User: My target is a MazG nucleotide pyrophosphohydrolase domain-containing protein from Paenibacillus: MVQMTSKRAADLLDQWIVFLDMDNPKAWDRDEYPYIKESLSVVRSVVKLLRGKNAGNAPSKKELAELLNEFIEEIALDDEQEWEKENRAFVQEVHEAAKFAVKFMR

My starting design is a 93-residue minibinder: MDLYKAIRATALRLRRAEREGIAPDPELVERLISLLERLPEEEIIEWGEANEERWRRKAEARGGSLVARILLYVYRRARGLPAVPREAFRRRR

Backbone model:
């Protein structure tokens, strides 16, 4: 079992942004993307903190942890069976990265 | 845009509204049902067999999950089991 680190968690969350097209407005319906973009801002701030960087005007670590937990639930990251079979192992790794990040920011 | 992304985005919007105490948009409810009905029935049945108990618990909890109720509806329809009428989802909770 590979142990989770802040570097690995940041890398996995970056990979998840690309996997889910969170940074690609054209991949989403126009009415959908504003909701995805709100979550993208949260995940990007979390990645910066995991990498030891300043998150700028982002919410506090406590608020980011709460927002990340809410997003995990909203997108069903905590239920890999709601995802395509070929992606479930990756989704499980991302979920572990997100849980690590929440703990990191408490 | 692939079907799974549309399902995820629509479900996310409904779950977020529920968390925020906002009444569900009937157009989003209809959209989610319609998108789910595009999935092959065998995928819906397999998915529901793995999750039916979890969805039922979420739907029956106080304040119960609307998305869980929709998933159960689509699953029961795919299995040929009794399900609430589709019109039941057009009302506010």
């Amino acid at each position: 079992m590979v142990q989770m680190t802040s570097k690995r968690a940041a890398d996995l969350l970056d990979q998840w942004i690309v996997f889910l097209d969170m940074d690609n407005p054209k991949a989403w319906d126009r009415d959908e993307y504003p909701y995805i973009k709100e979550s993208l801002s949260v995940v990007r701030s979390v990645v910066k903190l995991l990498r030891g960087k300043n998150a700028g005007n982002a919410p506090s670590k406590k608020e980011l942890a709460e927002l990340l937990n809410e997003f995990i639930e909203e997108i069903a990251l905590d239920d890999e069976q709601e995802w395509e079979k070929e992606n479930r192992a990756f989704v499980q790794e991302v979920h572990e990265a997100a849980k690590f990040a929440v703990k990191f920011m408490r | 845009m692939d079907l799974y992304k549309a399902i995820r985005a629509t479900a996310l919007r409904l779950r977020r509204a529920e968390r925020e105490g906002i009444a569900p948009d009937p157009e989003l409810v209809e959209r989610l049902i319609s998108l789910l009905e595009r999935l092959p029935e065998e995928e819906i049945i397999e998915w529901g067999e793995a999750n039916e108990e979890r969805w039922r618990r979420k739907a029956e909890a106080r304040g119960g999950s609307l998305v869980a109720r929709i998933l159960l509806y689509v699953y029961r329809r795919a299995r040929g089991l009794p399900a609430v009428p589709r019109e039941a989802f057009r009302r506010r909770r």

How does it sit on the target?

Expert: All structures and binding outcomes here are computed predictions, not measurements. The binder lays its first helix across an acidic surface. Its L12 rests against target F71, E74 and I75, while its K5, R8, R15, R16 and R19 form salt bridges with target carboxylates. Binder R31 in helix 2 and R54 in helix 3 add further charge pairs. This design is the initial baseline, and any mutant that improves on the baseline replaces it.

User: Rate the binder mutation A9→K: does it help, hurt or do nothing?

Expert: It hurts predicted binding. Binder A9, in helix 1, nestles against target W28 and E32. With lysine there is no reliable pose to inspect, but the space may be too tight for a long side chain, despite the nearby acid.

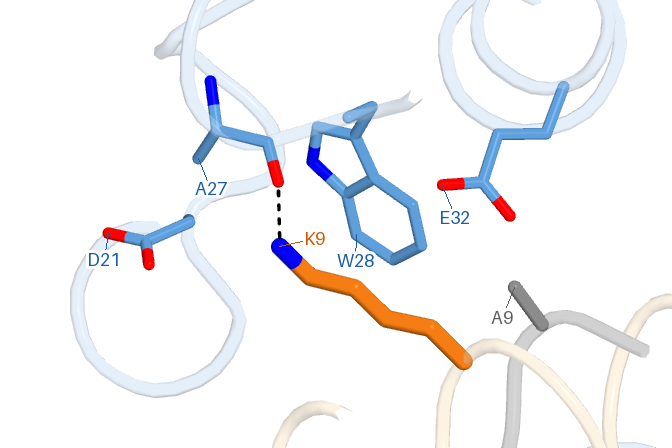
A9→K is shown with the old side chain gray, the new one orange, and target D21, A27, W28 and E32 blue. Only one of the repeated predictions is pictured each time, with dashes for its possible hydrogen bonds; the text goes by what most predictions agree on, which may be fewer bonds.

User: If R8→Y were the only difference from the baseline, would binding stay the same?

Expert: No, it is expected to decrease. Binder R8, in helix 1, leans on target W83 and pairs with E84. Tyrosine removes the charge and adds a broad ring, and the binder's placement becomes uncertain.

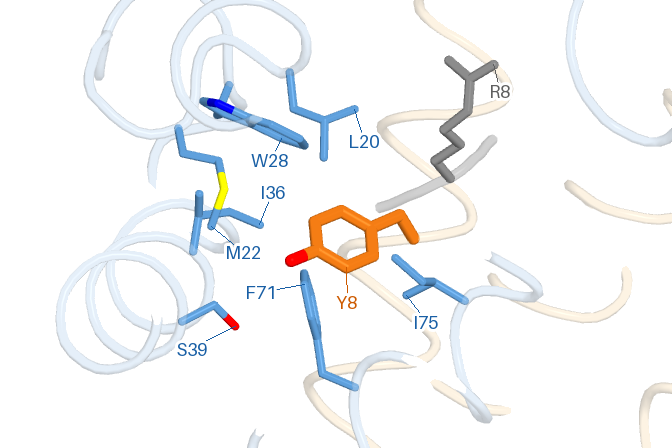
R8→Y is shown with target L20, W28, F71 and I75.

User: What is the expected outcome of R8→F?

Expert: Binding is likely impaired. Phenylalanine cannot pair with target E84 either, and no dependable pose emerges. This suggests that tyrosine's hydroxyl is not the sole problem.

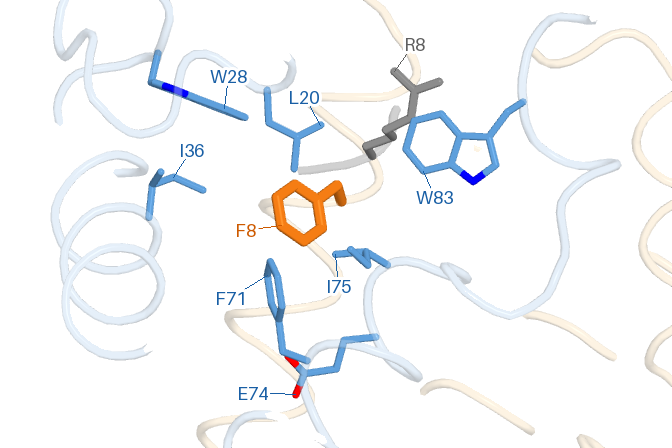
R8→F is shown with target F71, I75 and W83.

User: Should I expect R16→K to leave binding intact or change it?

Expert: Expect a change for the worse. From helix 1, binder R16 bridges target E38 and E74 and hydrogen-bonds to S39. Lysine keeps the charge, yet the complex is poorly defined, perhaps because an amine cannot span partners as arginine's guanidinium group does.

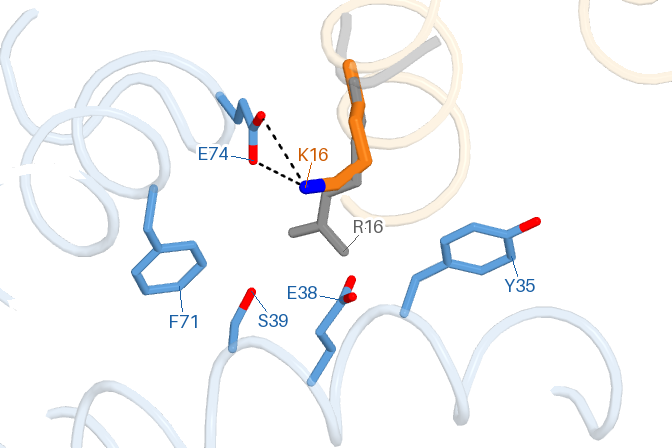
R16→K is shown with target E38, S39 and E74.

User: Does K5→W reduce the binder's hold on the target?

Expert: Yes, the predicted hold is reduced. Binder K5, early in helix 1, lies against target W28 and pairs with D21. Tryptophan offers bulk without that charge, which may be why the mutant has no convincing placement.

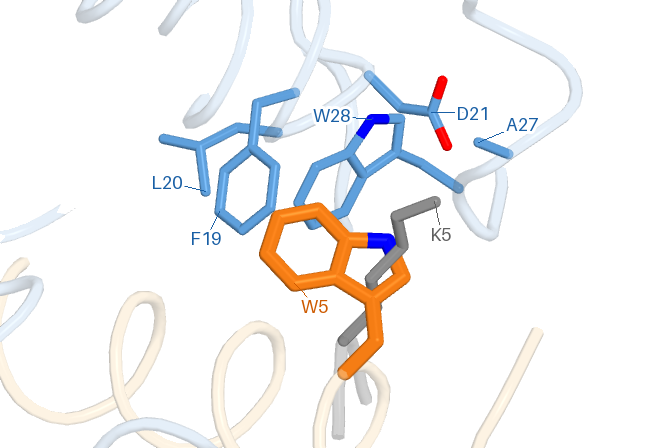
K5→W is shown with target L20, D21 and W28.

User: Is R54→L an upgrade or a downgrade?

Expert: A predicted downgrade. Binder R54 forms a salt bridge with target D79, which leucine cannot make. The pose becomes uncertain, suggesting that charge pairing outside the first helix matters too.

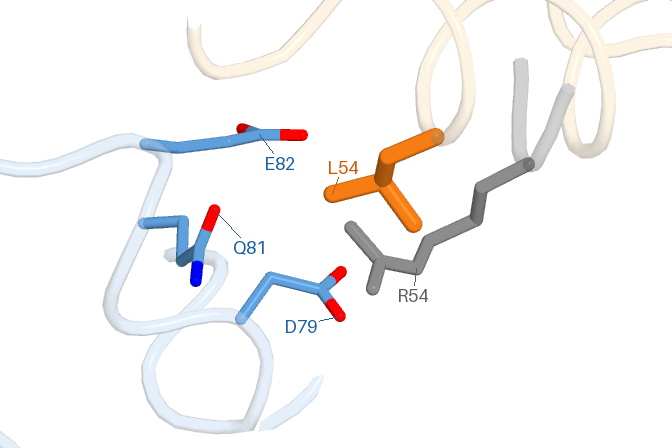
R54→L is shown with target D79, Q81 and E82.

User: How do you rate W47→R?

Expert: It helps predicted binding and becomes the baseline. Binder W47, in helix 3, only grazes target Q81 and E82, whereas arginine lies against E82 and hydrogen-bonds to its backbone. A flexible, positive donor plausibly suits this acidic stretch better.

Elsewhere, binder Y4 meets target W83 and binder A50 meets target Q81. There are apparent costs: binder D2 approaches the like-charged target E84, binder K5 loses packing against target D21, and binder R31 loses its bridges to target D29 and E32.

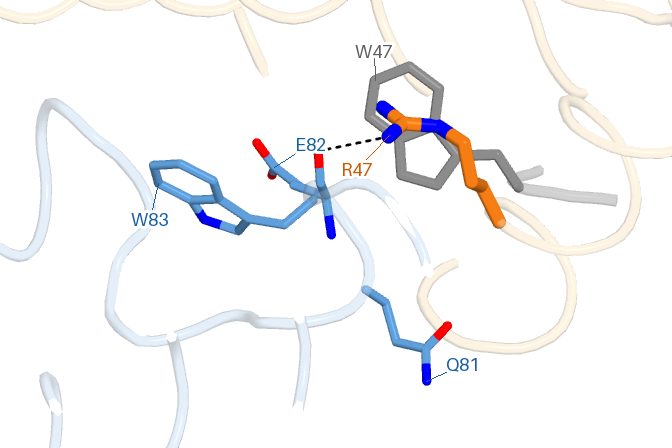
W47→R is shown with target Q81, E82 and W83.

User: With A50→Q as the only change to this baseline, would binding stay the same?

Expert: No, it is predicted to decrease. Binder A50, in helix 3, sits against target Q81, while glutamine only brushes Q81 and R88. Binder R31 regains its salt bridges, but binder Y4 leaves target W83. The longer side chain may disturb a close fit.

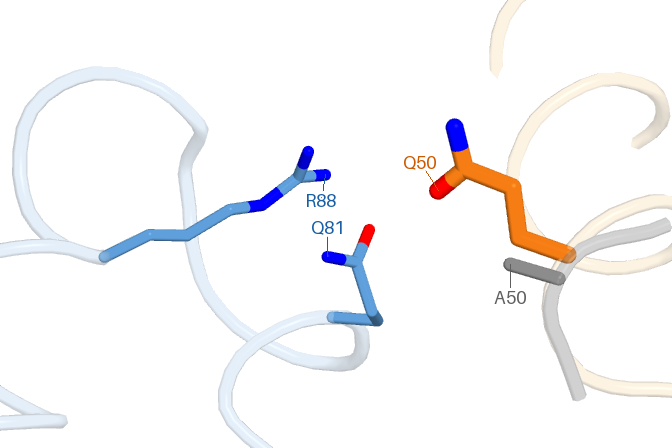
A50→Q is shown with target Q81 and R88.

User: Give the expected outcome of E20→R.

Expert: Binding is likely improved, so R20 joins R47 in the baseline. Binder E20, in helix 1, has no lasting target contact, while arginine forms a salt bridge with target E38. Reversing the charge probably turns an unhelpful position beside an acidic patch into an attractive one.

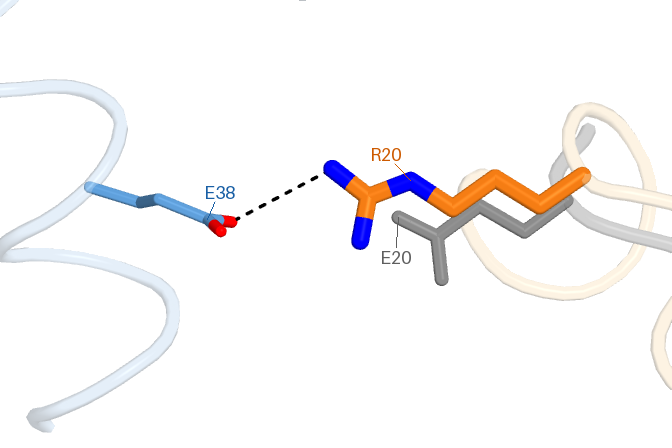
E20→R is shown with target E38.

User: Would A50→E leave binding intact?

Expert: No, predicted binding changes for the worse. Glutamate gains a salt bridge to target R88 but gives up alanine's contact with target Q81, and binder Y4 again parts from target W83. Both substitutions suggest that small size matters more here than an added polar group.

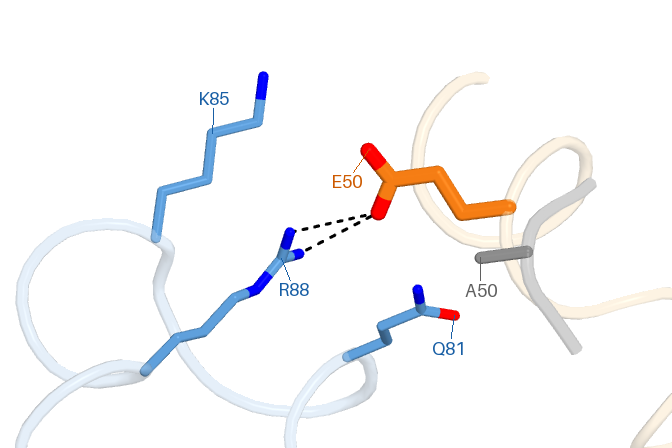
A50→E is shown with target Q81, K85 and R88.

User: Does R16→T loosen the hold?

Expert: Yes, the modelled hold is greatly reduced. In this baseline, binder R16 engages target E38, S39 and E74, and also touches Y35 and hydrogen-bonds to its backbone. Threonine, short and neutral, presumably cannot sustain that network, and no trustworthy pose results.

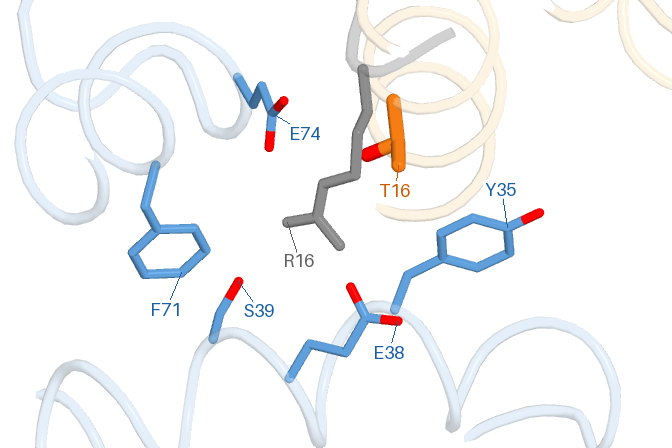
R16→T is shown with target Y35, E38, S39 and E74.

User: Is the L12→M mutant a step up or down?

Expert: A step down in predicted binding. Binder L12, in the middle of helix 1, fits against target Y35, F71, E74 and I75. Methionine keeps these and adds target I36, so the contacts do not explain the result. Its greater flexibility is one possible cost.

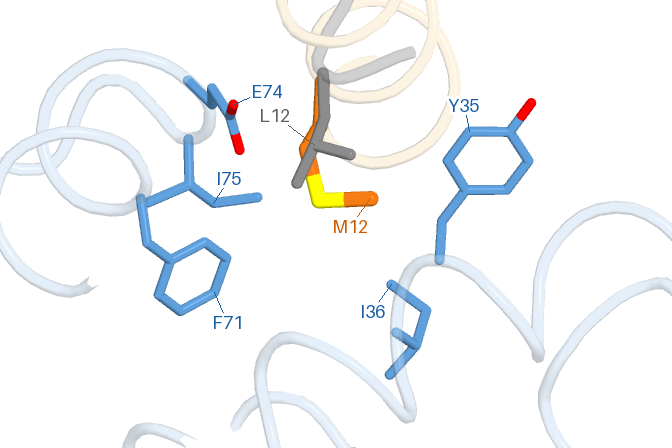
L12→M is shown with target Y35, I36, F71 and I75.

User: Rate K5→M: helpful, harmful or neutral?

Expert: Very harmful to predicted binding. Methionine still touches target A27 and W28, but loses lysine's salt bridge to D21 and hydrogen bond to the A27 backbone. Binder M1 gains contact with target W28 and E32, while binder Y4 loses target W83. As with tryptophan, a nonpolar surface seems a poor substitute for the charged tip.

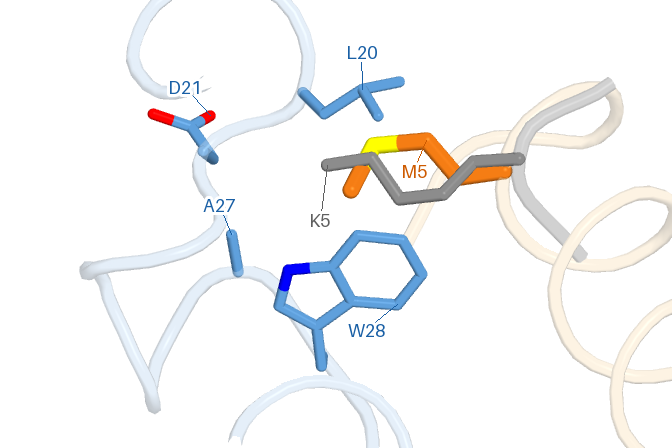
K5→M is shown with target D21, A27 and W28.

User: If only L12→H differed, would binding be unchanged?

Expert: No, it is predicted to fall sharply. Histidine puts a polar ring where leucine meets the largely hydrophobic patch of target Y35, F71 and I75, and the binder cannot be placed reliably. Taken with methionine, this suggests that both shape and nonpolar character count.

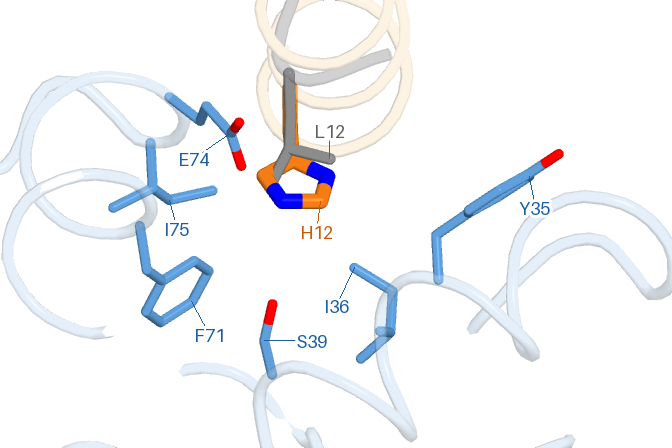
L12→H is shown with target Y35, F71, E74 and I75.

User: What outcome is expected for R16→D?

Expert: Binding is likely to be severely impaired. Aspartate brings a negative charge to the position that pairs with target E38 and E74. The pose is unresolved, so repulsion is an inference, but every replacement tried here points to a need for arginine's reach and hydrogen bonding.

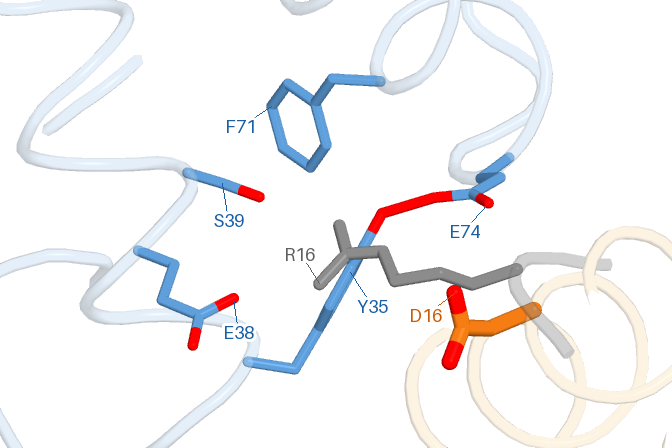
R16→D is shown with target E38, S39 and E74.

User: Should I expect R8→H to preserve binding or change it?

Expert: Expect a change for the better, and H8 enters the baseline. Histidine gives up arginine's salt bridge to target E84, keeps its packing against I75 and W83, and adds E82. Binder K5 gains contact with target L20 and binder W55 with target E82, while binder A9 loses target E32.

The salt bridge therefore looks dispensable. A compact polar ring may fit where phenylalanine and tyrosine do not, although those mutants lack R20 and R47, so the comparison is imperfect.

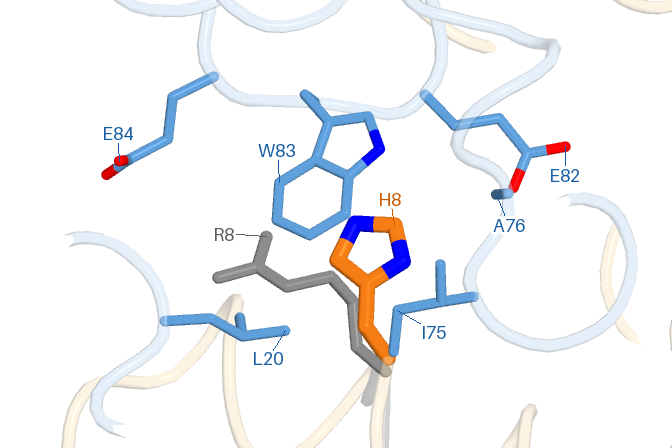
R8→H is shown with target I75, E82, W83 and E84.

User: Does L71→K weaken the hold?

Expert: Yes, the predicted hold is far weaker. Binder L71, in helix 4, hardly reaches target E82, whereas lysine lies against it and forms a salt bridge. However, binder R15 loses its own bridge to E82, binder E46 loses its bridge to target R88, and binder A50 leaves target Q81. Lysine may compete for an acid already in use, or unsettle the binder's own packing.

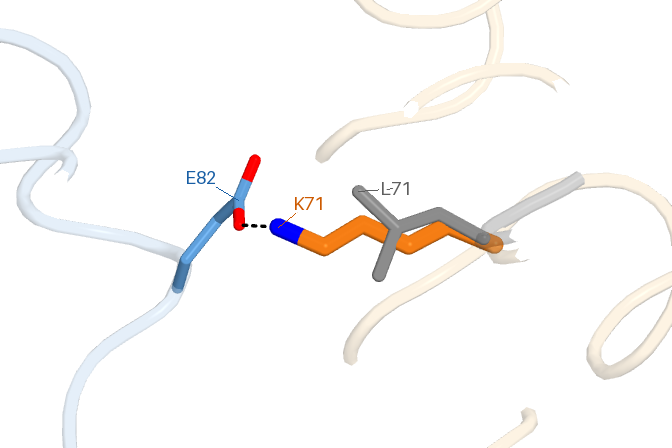
L71→K is shown with target E82.

User: Which design is best overall?

Expert: The one with R8→H + E20→R + W47→R, which has a confidently modelled interface and is predicted to bind far better than the start: MDLYKAIHATALRLRRAERRGIAPDPELVERLISLLERLPEEEIIERGEANEERWRRKAEARGGSLVARILLYVYRRARGLPAVPREAFRRRR

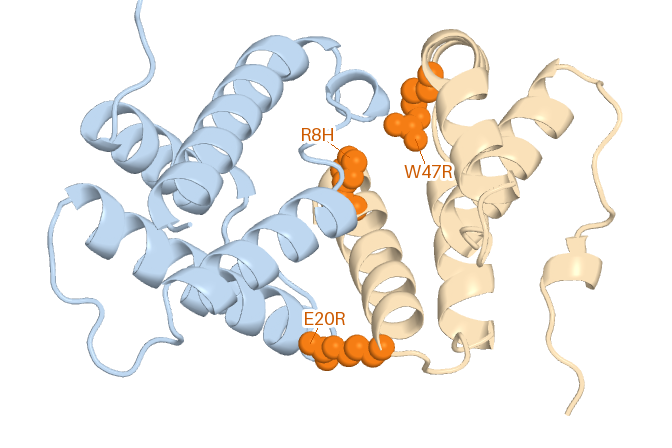
The whole complex is shown with the target pale blue, the binder pale orange and the side chains that differ from the start as orange spheres.

User: What does this target want from a binder?

Expert: The predictions favor a positively charged helix with a snug hydrophobic centre. Binder position 12 suits leucine, against target F71 and I75. Position 16 calls for arginine, linking target E38, S39 and E74, and position 5 suits lysine, lying along target W28 to reach D21. Binder arginines at 15, 19, 20, 47 and 54 engage the surrounding acids. Compact residues are preferred at other contacts: histidine at binder position 8, beside target I75 and W83, and alanine at binder positions 9 and 50.

They disfavor removing the charge at binder positions 5, 16 or 54, lengthening those alanines, placing six-membered rings at 8, or replacing L12 with a more flexible or polar residue. Even lysine is a poor stand-in at 16. A new salt bridge is favored when it leaves existing contacts in place, as at binder position 20, and disfavored when it comes at their expense, as at 50 and 71.